Student: The target is a protein activator from Pseudomonadaceae, possibly just one domain of it: MKMSKISVATAALALCMGASSAMAVTITPTNTKFSAKGVSVVKPGLLPAVTCNVEFIGTTNNNNTATITAVNITGGGSCALAGTAGLPWTLTATSTTTGTVSGVKFTVAGVNCSSSPVTVNGAWSNSANTLTLTPNQPVGSCTIQSLSVSPNPAFTVLP

The starting binder is this nanobody: QVQLQESGGGLVQAGGSLRLSCAASGSLSSFRISGWYRQAPGKQRELLASISTGGSTLYADSVKDRFTISRDNAKNTVYLQINSLKPEDTAVYYCNSFRFRGNQEKESYWGQGTQVTVSS

In silico complex, binder last:
């Protein structure tokens, strides 16, 4: 644009502030069943952290969200002490590089980590095909020290 | 109705041992995760040990060398062996069990507690 300096200033206010309203992202492939596998490390209260394999199973929607309908937790040992609640959860791409999972509830070692659903945040990479949660996120009396998953089929988050 | 009943508490001298039992009564058919907690006067209830139906365990660091949780599935009973007792172990000890329906937490049950008093 040879947007005059005047028009750019006015349009920039409306444009940049309206970017969130005009440029919603999409999780692709849409309407597609997926399995996202990875590793979680969760510390239940004052008990030692537990490292487990996780698998999120769900379906992408026709927008910036996906619905997580099952969570499989394996890895032997203390991973038998983990369970989830409040499914389905919602995965939301909030930009091409950020996302959230909302509705999250889980129990580890008899610790009901949250009485209410929580939202957790993460970074997304198209090139790595990986959602990595922000480290050390509190969920009630528990801490998600790390969690990273990669969906199959691979996702691409497009503007 | 499903109820959990603790037993095996009492007065014991420092250095002694007790075996606590948590038996389900009523129509509890199974529970996936059980744990032992304690609460001393003026303190919050703390989780000491947890055990799955399959026998996997996790312990708080403060007790892992002295306490052992175990489970007898045939008797539907969870035990806590508490050894080398110290006066600071004096508390009411509670058991707790979780029942899941499928992959979702459904029900949590608590016992009434059993008193452990450790004299110096």
């Amino acid at each position: 644009m040879k947007m005059s300096k005047i028009s750019v200033a006015t349009a920039a206010l409306a444009l940049c502030m309206g970017a969130s309203s005009a440029m919603a992202v999409t999780i692709t492939p849409t309407n597609t069943k997926f399995s996202a596998k990875g590793v979680s490390v969760v510390k239940p209260g004052l008990l030692p952290a537990v490292t487990c394999n996780v698998e999120f199973i769900g379906t992408t929607n026709n927008n910036n969200t996906a619905t997580i309908t099952a969570v499989n937790i394996t890895g032997g040992g203390s991973c038998a002490l983990a369970g989830t609640a409040g499914l389905p959860w919602t995965l939301t791409a909030t930009s091409t590089t950020t996302g959230t999972v909302s509705g999250v509830k889980f129990t580890v070692a008899g610790v009901n980590c949250s009485s209410s659903p929580v939202t957790v945040n993460g970074a997304w990479s198209n090139s790595a095909n990986t959602l990595t949660l922000t480290p050390n996120q509190p969920v009630g009396s528990c801490t998600i020290q790390s969690l990273s998953v990669s969906p199959n089929p691979a996702f691409t988050v497009l503007p | 109705q499903v109820q959990l009943q603790e037993s095996g508490g009492g007065l014991v001298q420092a250095g002694g041992s007790l075996r606590l039992s948590c038996a389900a009564s009523g129509s509890l058919s199974s529970f996936r995760i059980s744990g032992w907690y304690r609460q001393a006067p003026g303190k919050q209830r703390e989780l000491l040990a947890s055990i799955s139906t399959g026998g996997s365990t996790l312990y708080a660091d403060s007790v892992k060398d002295r306490f052992t949780i175990s489970r007898d599935n045939a008797k539907n009973t969870v035990y806590l062996q508490i050894n080398s007792l110290k006066p600071e172990d004096t508390a009411v000890y509670y058991c707790n069990s979780f029942r899941f329906r499928g992959n979702q937490e459904k029900e949590s049950y608590w016992g009434q507690g059993t008193q452990v008093t450790v004299s110096s």

How does it sit?

Tutor: Every structure and outcome here is computed, with no assay behind it. Numbering sequentially along each chain, CDR1's R32 hydrogen-bonds to the backbone of target A82, and I33 rests on target L81. In CDR2, S50 and S56 bond to the target backbone at A109 and G77, while L58 covers target L47 and P48. CDR3's F98 lies against target T107 and G110, and F100 against target G83. The framework adds a bond from Y37 to target G110 and contact between the two chains' L47 residues.

Student: The first round is F98→N in CDR3. Does this variant hold onto the target as well as before?

Tutor: Yes, and it is predicted to hold even better. The ring covered target T107 and G110, whereas asparagine only grazes G110. Binder Y37, S52 and F100 lose contacts, but I33 reaches target A109, L58 reaches target V50, and T57's backbone bonds to target S78. The smaller residue may let the nanobody settle differently. We keep it.

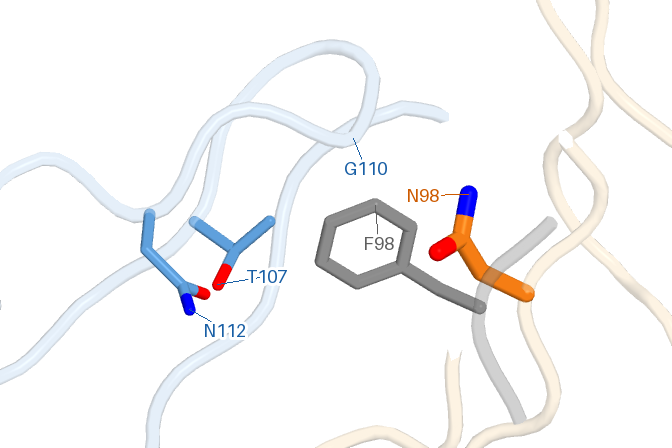
F98→N, with the old side chain gray, the new one orange, and target T107, G110 and N112 blue. Dashes in these pictures mark polar contacts in a single prediction; the description keeps to bonds found in a majority of the models.

Student: Does K106→V, also in CDR3, strengthen or weaken the complex?

Tutor: It weakens the modelled complex. Lysine lay along target T107 and G110 and bonded to G110's backbone; valine makes no lasting contact. It is probably too short, and its side chain cannot donate a hydrogen bond. Binder Y37 regains its bond, but the new contacts of I33, T57 and L58 disappear. Lysine stays.

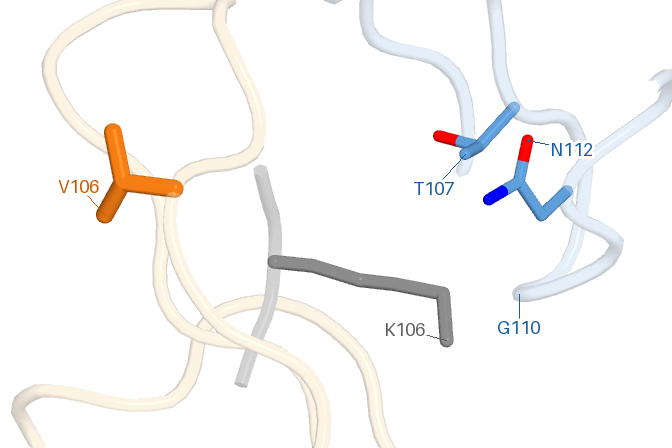
K106→V beside target T107, G110 and N112.

Student: Is the F100→L variant predicted to be the better binder?

Tutor: No, it is predicted worse. This CDR3 phenylalanine now rests on target T107, and leucine finds no stable partner. Both are hydrophobic, so the ring's reach and flat face seem to matter.

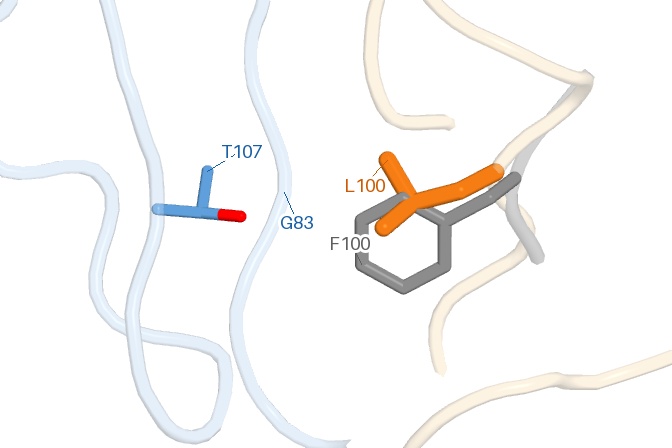
F100→L near target G83 and T107.

Student: Is I33→Y, in CDR1, favourable or unfavourable for binding?

Tutor: Strongly unfavourable, by prediction. Isoleucine fitted against target L81 and A109. With tyrosine there is no reliable placement of the nanobody, so I can't describe new contacts. Plausibly the ring is too bulky for this nonpolar spot.

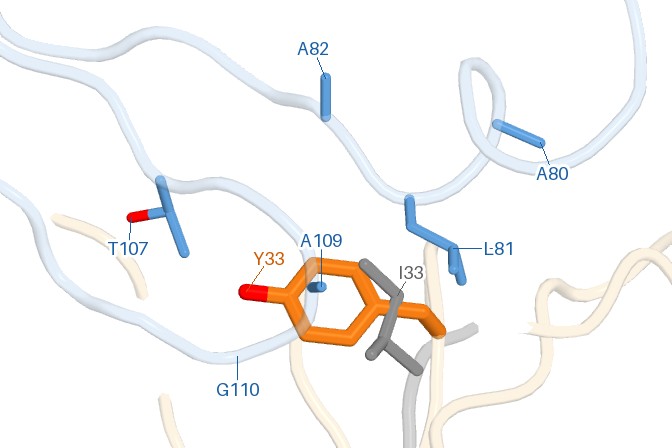
I33→Y among target residues including L81, A109 and G110.

Student: What verdict would you give L58→V in CDR2?

Tutor: Unfavourable; expected binding goes down. Leucine spanned target L47, P48, V50 and L81. Valine keeps L81 and meets A109 but gives up the rest, presumably because it is shorter. Binder I33 and S50 also lose their packing against target A109, and T57 loses its backbone bond.

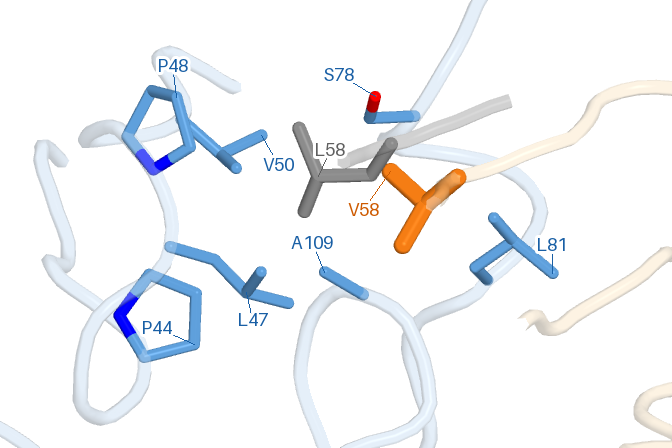
L58→V with target L47, P48, V50, L81 and A109.

Student: With S56→A in CDR2, does the nanobody still hold on as well?

Tutor: Yes, and better still in the model. Serine touched target G77 and bonded to its backbone; alanine just brushes target G77, A80 and L81. Over in CDR3, N103 gains a backbone-to-backbone bond with target G86. Serine's bond was evidently dispensable, perhaps barely repaying the cost of taking its hydroxyl out of water. The best design so far now carries N98 and A56.

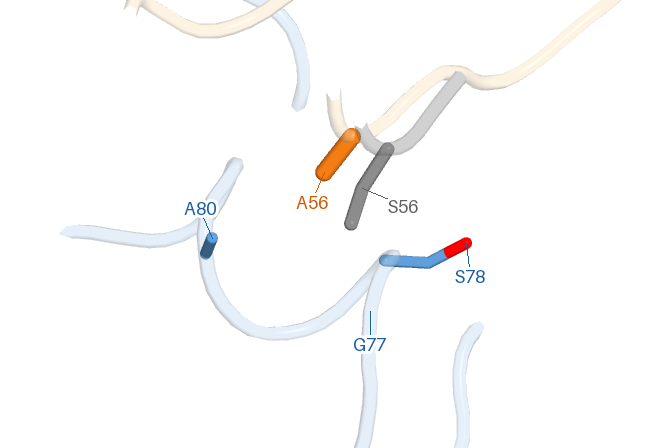
S56→A next to target G77, S78 and A80.

Student: Does N103→Q in CDR3 strengthen or weaken that complex?

Tutor: It is predicted to weaken it. Asparagine nestled against target G86 and L87, with its side chain bonding to both backbones. Glutamine keeps the backbone-to-backbone bond and the L87 packing, but its longer side chain bonds to the backbone of target V71 instead. Binder K106 also loses its packing on target G110. That exchange seems a poor one, and asparagine stays.

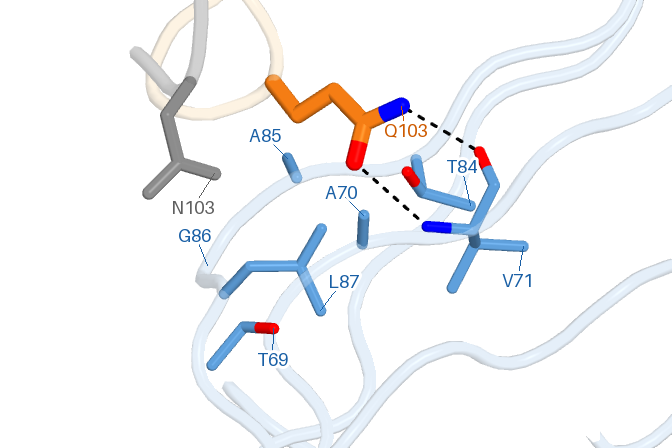
N103→Q with target V71, G86 and L87.

Student: Is K106→Y predicted to give the better binder?

Tutor: Yes, the prediction improves. Like lysine, tyrosine lies against target T107 and N112 and bonds to G110's backbone, though it no longer packs against G110. Binder F100 gains target A85, and Q104's backbone bonds to target K105. Binder S50 loses target L81, and binder E105 loses a salt bridge to target K105. Tyrosine has the reach and donor group that valine lacked, and its rigidity may help. It joins the best design so far.

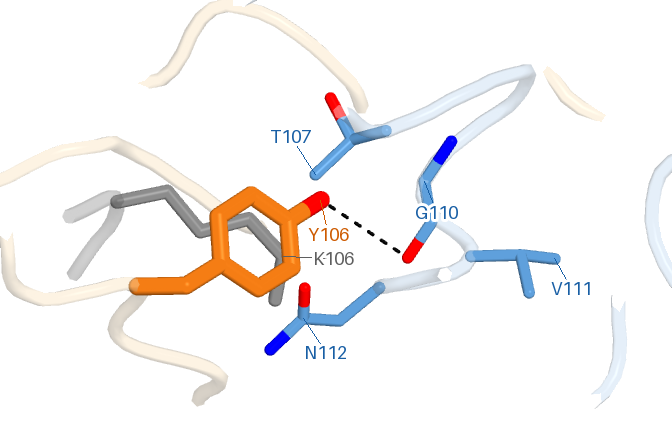
K106→Y against target T107, G110 and N112.

Student: Would you call F100→Y favourable or unfavourable?

Tutor: Neither; it looks neutral in the prediction. Both rings cover target T84, A85 and T107, and the hydroxyl adds no bond. Together with the leucine result, this suggests that the ring is what counts. We stay with phenylalanine.

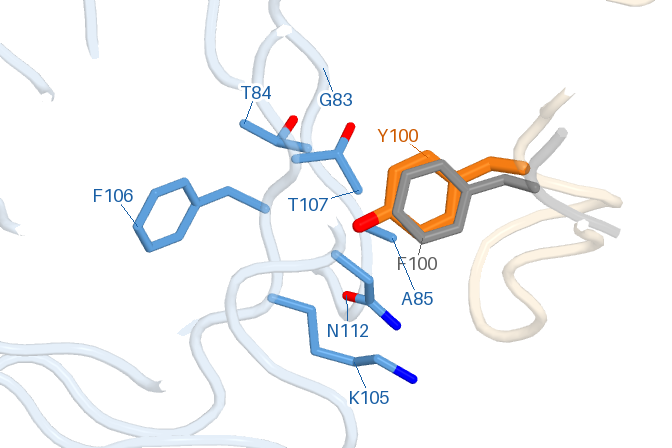
F100→Y over target T84, A85 and T107.

Student: What is your verdict on N103→Q now that Y106 is present?

Tutor: Neutral; computed binding is flat. This time glutamine preserves asparagine's bonds to target G86 and L87 and packs against A85 instead of G86. Binder R32 loses a bond to target A80, and Q104 its bond to target K105. Staying bonded to that loop may be why the substitution is tolerated in this background, but it isn't adopted.

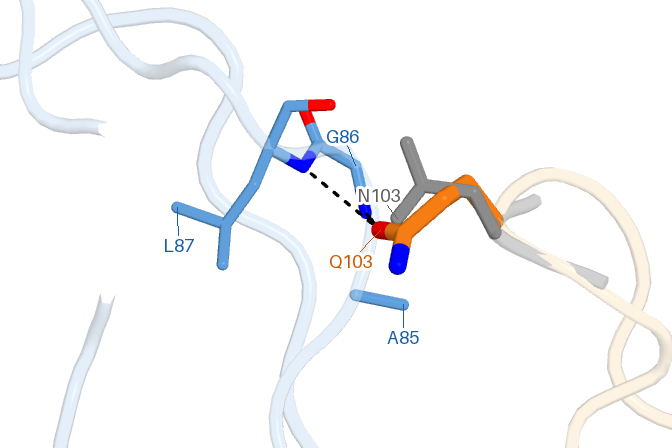
N103→Q beside target A85, G86 and L87.

Student: Does the L58→I variant hold on as well as the best design so far?

Tutor: No, it is expected to hold less well. Leucine covers target L47, P48 and V50; isoleucine keeps L47 and P48 but trades V50 for L81. The two are the same size, so branching closer to the backbone probably suits this patch less, as with valine.

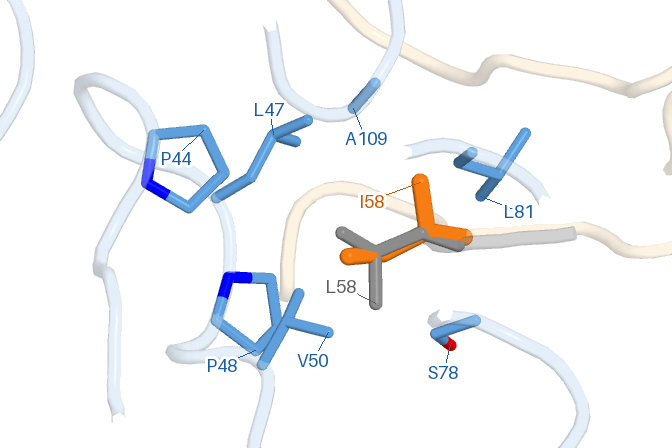
L58→I with target L47, P48, V50 and L81.

Student: And does L58→M strengthen or weaken the complex?

Tutor: It greatly weakens the predicted complex. Methionine keeps leucine's partners and adds target L81, so the local contacts don't explain the drop. Elsewhere, binder A56, F100 and Q104 gain contacts, while I33 loses target A109, T57 its bond to target S78, and N103 a bond to target G86. The longer chain may nudge the whole nanobody out of position.

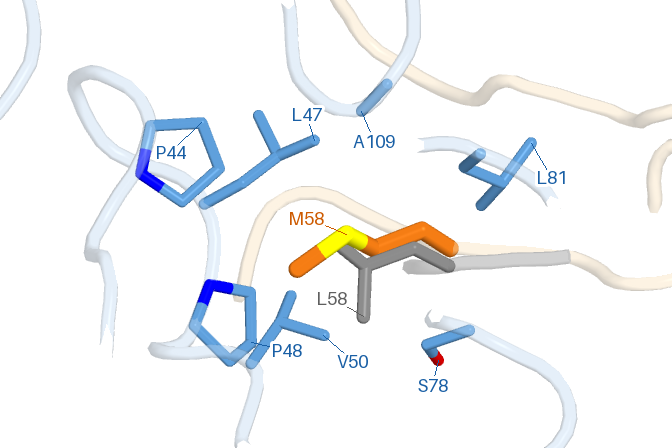
L58→M with target L47, P48, V50 and L81.

Student: Is S50→A, in CDR2, predicted to bind better?

Tutor: No, it is predicted to bind worse. Alanine still touches target A109 but cannot make serine's bond to that backbone. Binder S52, A56 and Q104 gain packing, while N103 loses part of its hold on target G86. Unlike the hydroxyl at binder position 56, this one appears to earn its place.

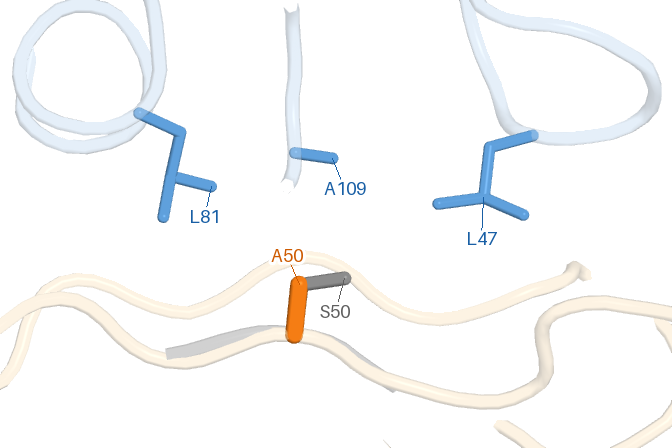
S50→A near target L47, L81 and A109.

Student: Is S50→G favourable or unfavourable?

Tutor: Very unfavourable in the model. Glycine loses both the bond and the packing with target A109, and only skims target L81. Binder R32, I33 and T57 lose contacts too, despite gains in CDR3 that include the E105 salt bridge. Removing the side chain likely leaves a gap and loosens the backbone, on top of what alanine cost. Serine stays.

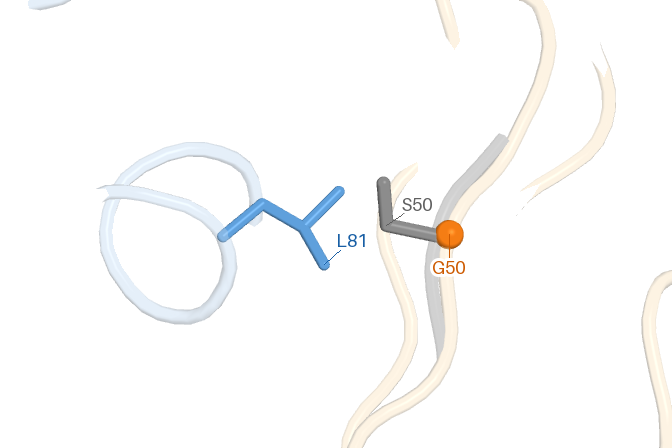
S50→G near target L81, with the old binder laid onto the new pose.

Student: How would you judge N103→D?

Tutor: Neutral; predicted binding stays level. Aspartate keeps the backbone-to-backbone bond with target G86 and the side-chain bond to L87's backbone. It drops the side-chain bond to G86 and packs against A85 instead. The remaining bonds seem sufficient, even with a negative charge here. Asparagine is retained.

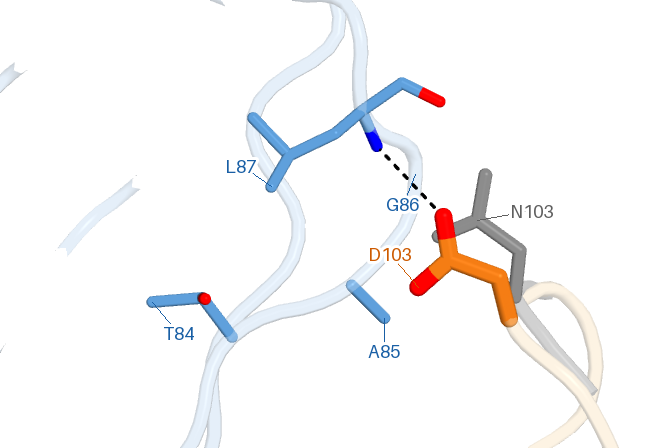
N103→D beside target A85, G86 and L87.

Student: Does the variant with Y59→M in CDR2 hold on as well as before?

Tutor: Yes, about as well, by prediction. Tyrosine and methionine alike sit at the fringe of target L47 and P48, so there is probably little to gain or lose. The substitution isn't carried forward.

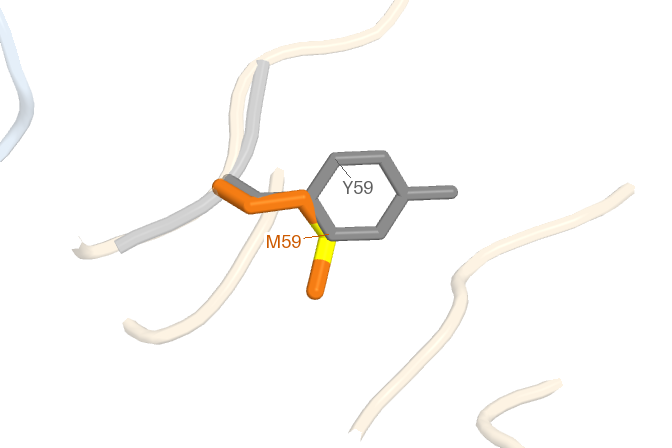
Y59→M, with no target residue close enough to be drawn.

Student: Which design comes out best overall?

Tutor: The one with F98→N, S56→A and K106→Y. It is predicted to bind far better than the start, and its interface is modelled with confidence.

Its sequence is: QVQLQESGGGLVQAGGSLRLSCAASGSLSSFRISGWYRQAPGKQRELLASISTGGATLYADSVKDRFTISRDNAKNTVYLQINSLKPEDTAVYYCNSNRFRGNQEYESYWGQGTQVTVSS

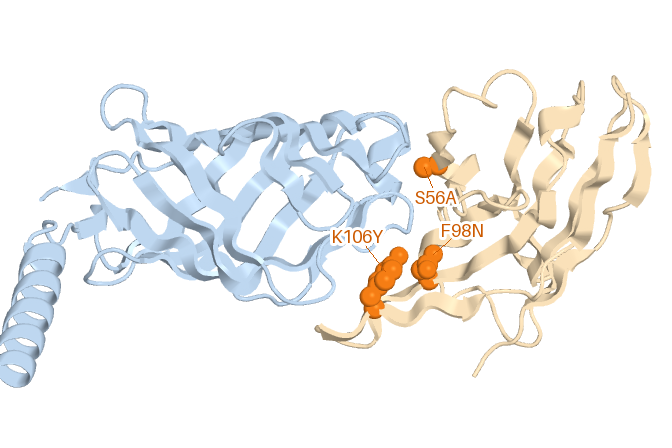
The whole final complex, with the target pale blue, the binder pale orange and side chains that differ from the start as orange spheres.

Student: So what does this target want from a binder?

Tutor: The predictions favour closely fitted packing combined with hydrogen bonds to the target's backbone. They favour the binder's compact I33 against target L81, A109 and G110, leucine specifically at 58 for target L47, P48 and V50, and serine at 50 to bond with target A109. Binder R32 and T57 add bonds around the target's short helix, though neither was varied.

In CDR3, they favour an aromatic ring at 100 over target T84, A85 and T107, and a long hydrogen-bond donor at 106 to reach target G110, with tyrosine ahead of lysine. Position 103 needs a polar residue that stays bonded to target G86 and L87: asparagine serves, and with Y106 present so do glutamine and aspartate. Asparagine is preferred to phenylalanine at 98, and alanine to serine at 56, although both touch the target only lightly.

The predictions argue against tyrosine at binder position 33, losing the hydroxyl at 50, reshaping the leucine at 58, leucine at 100 and valine at 106.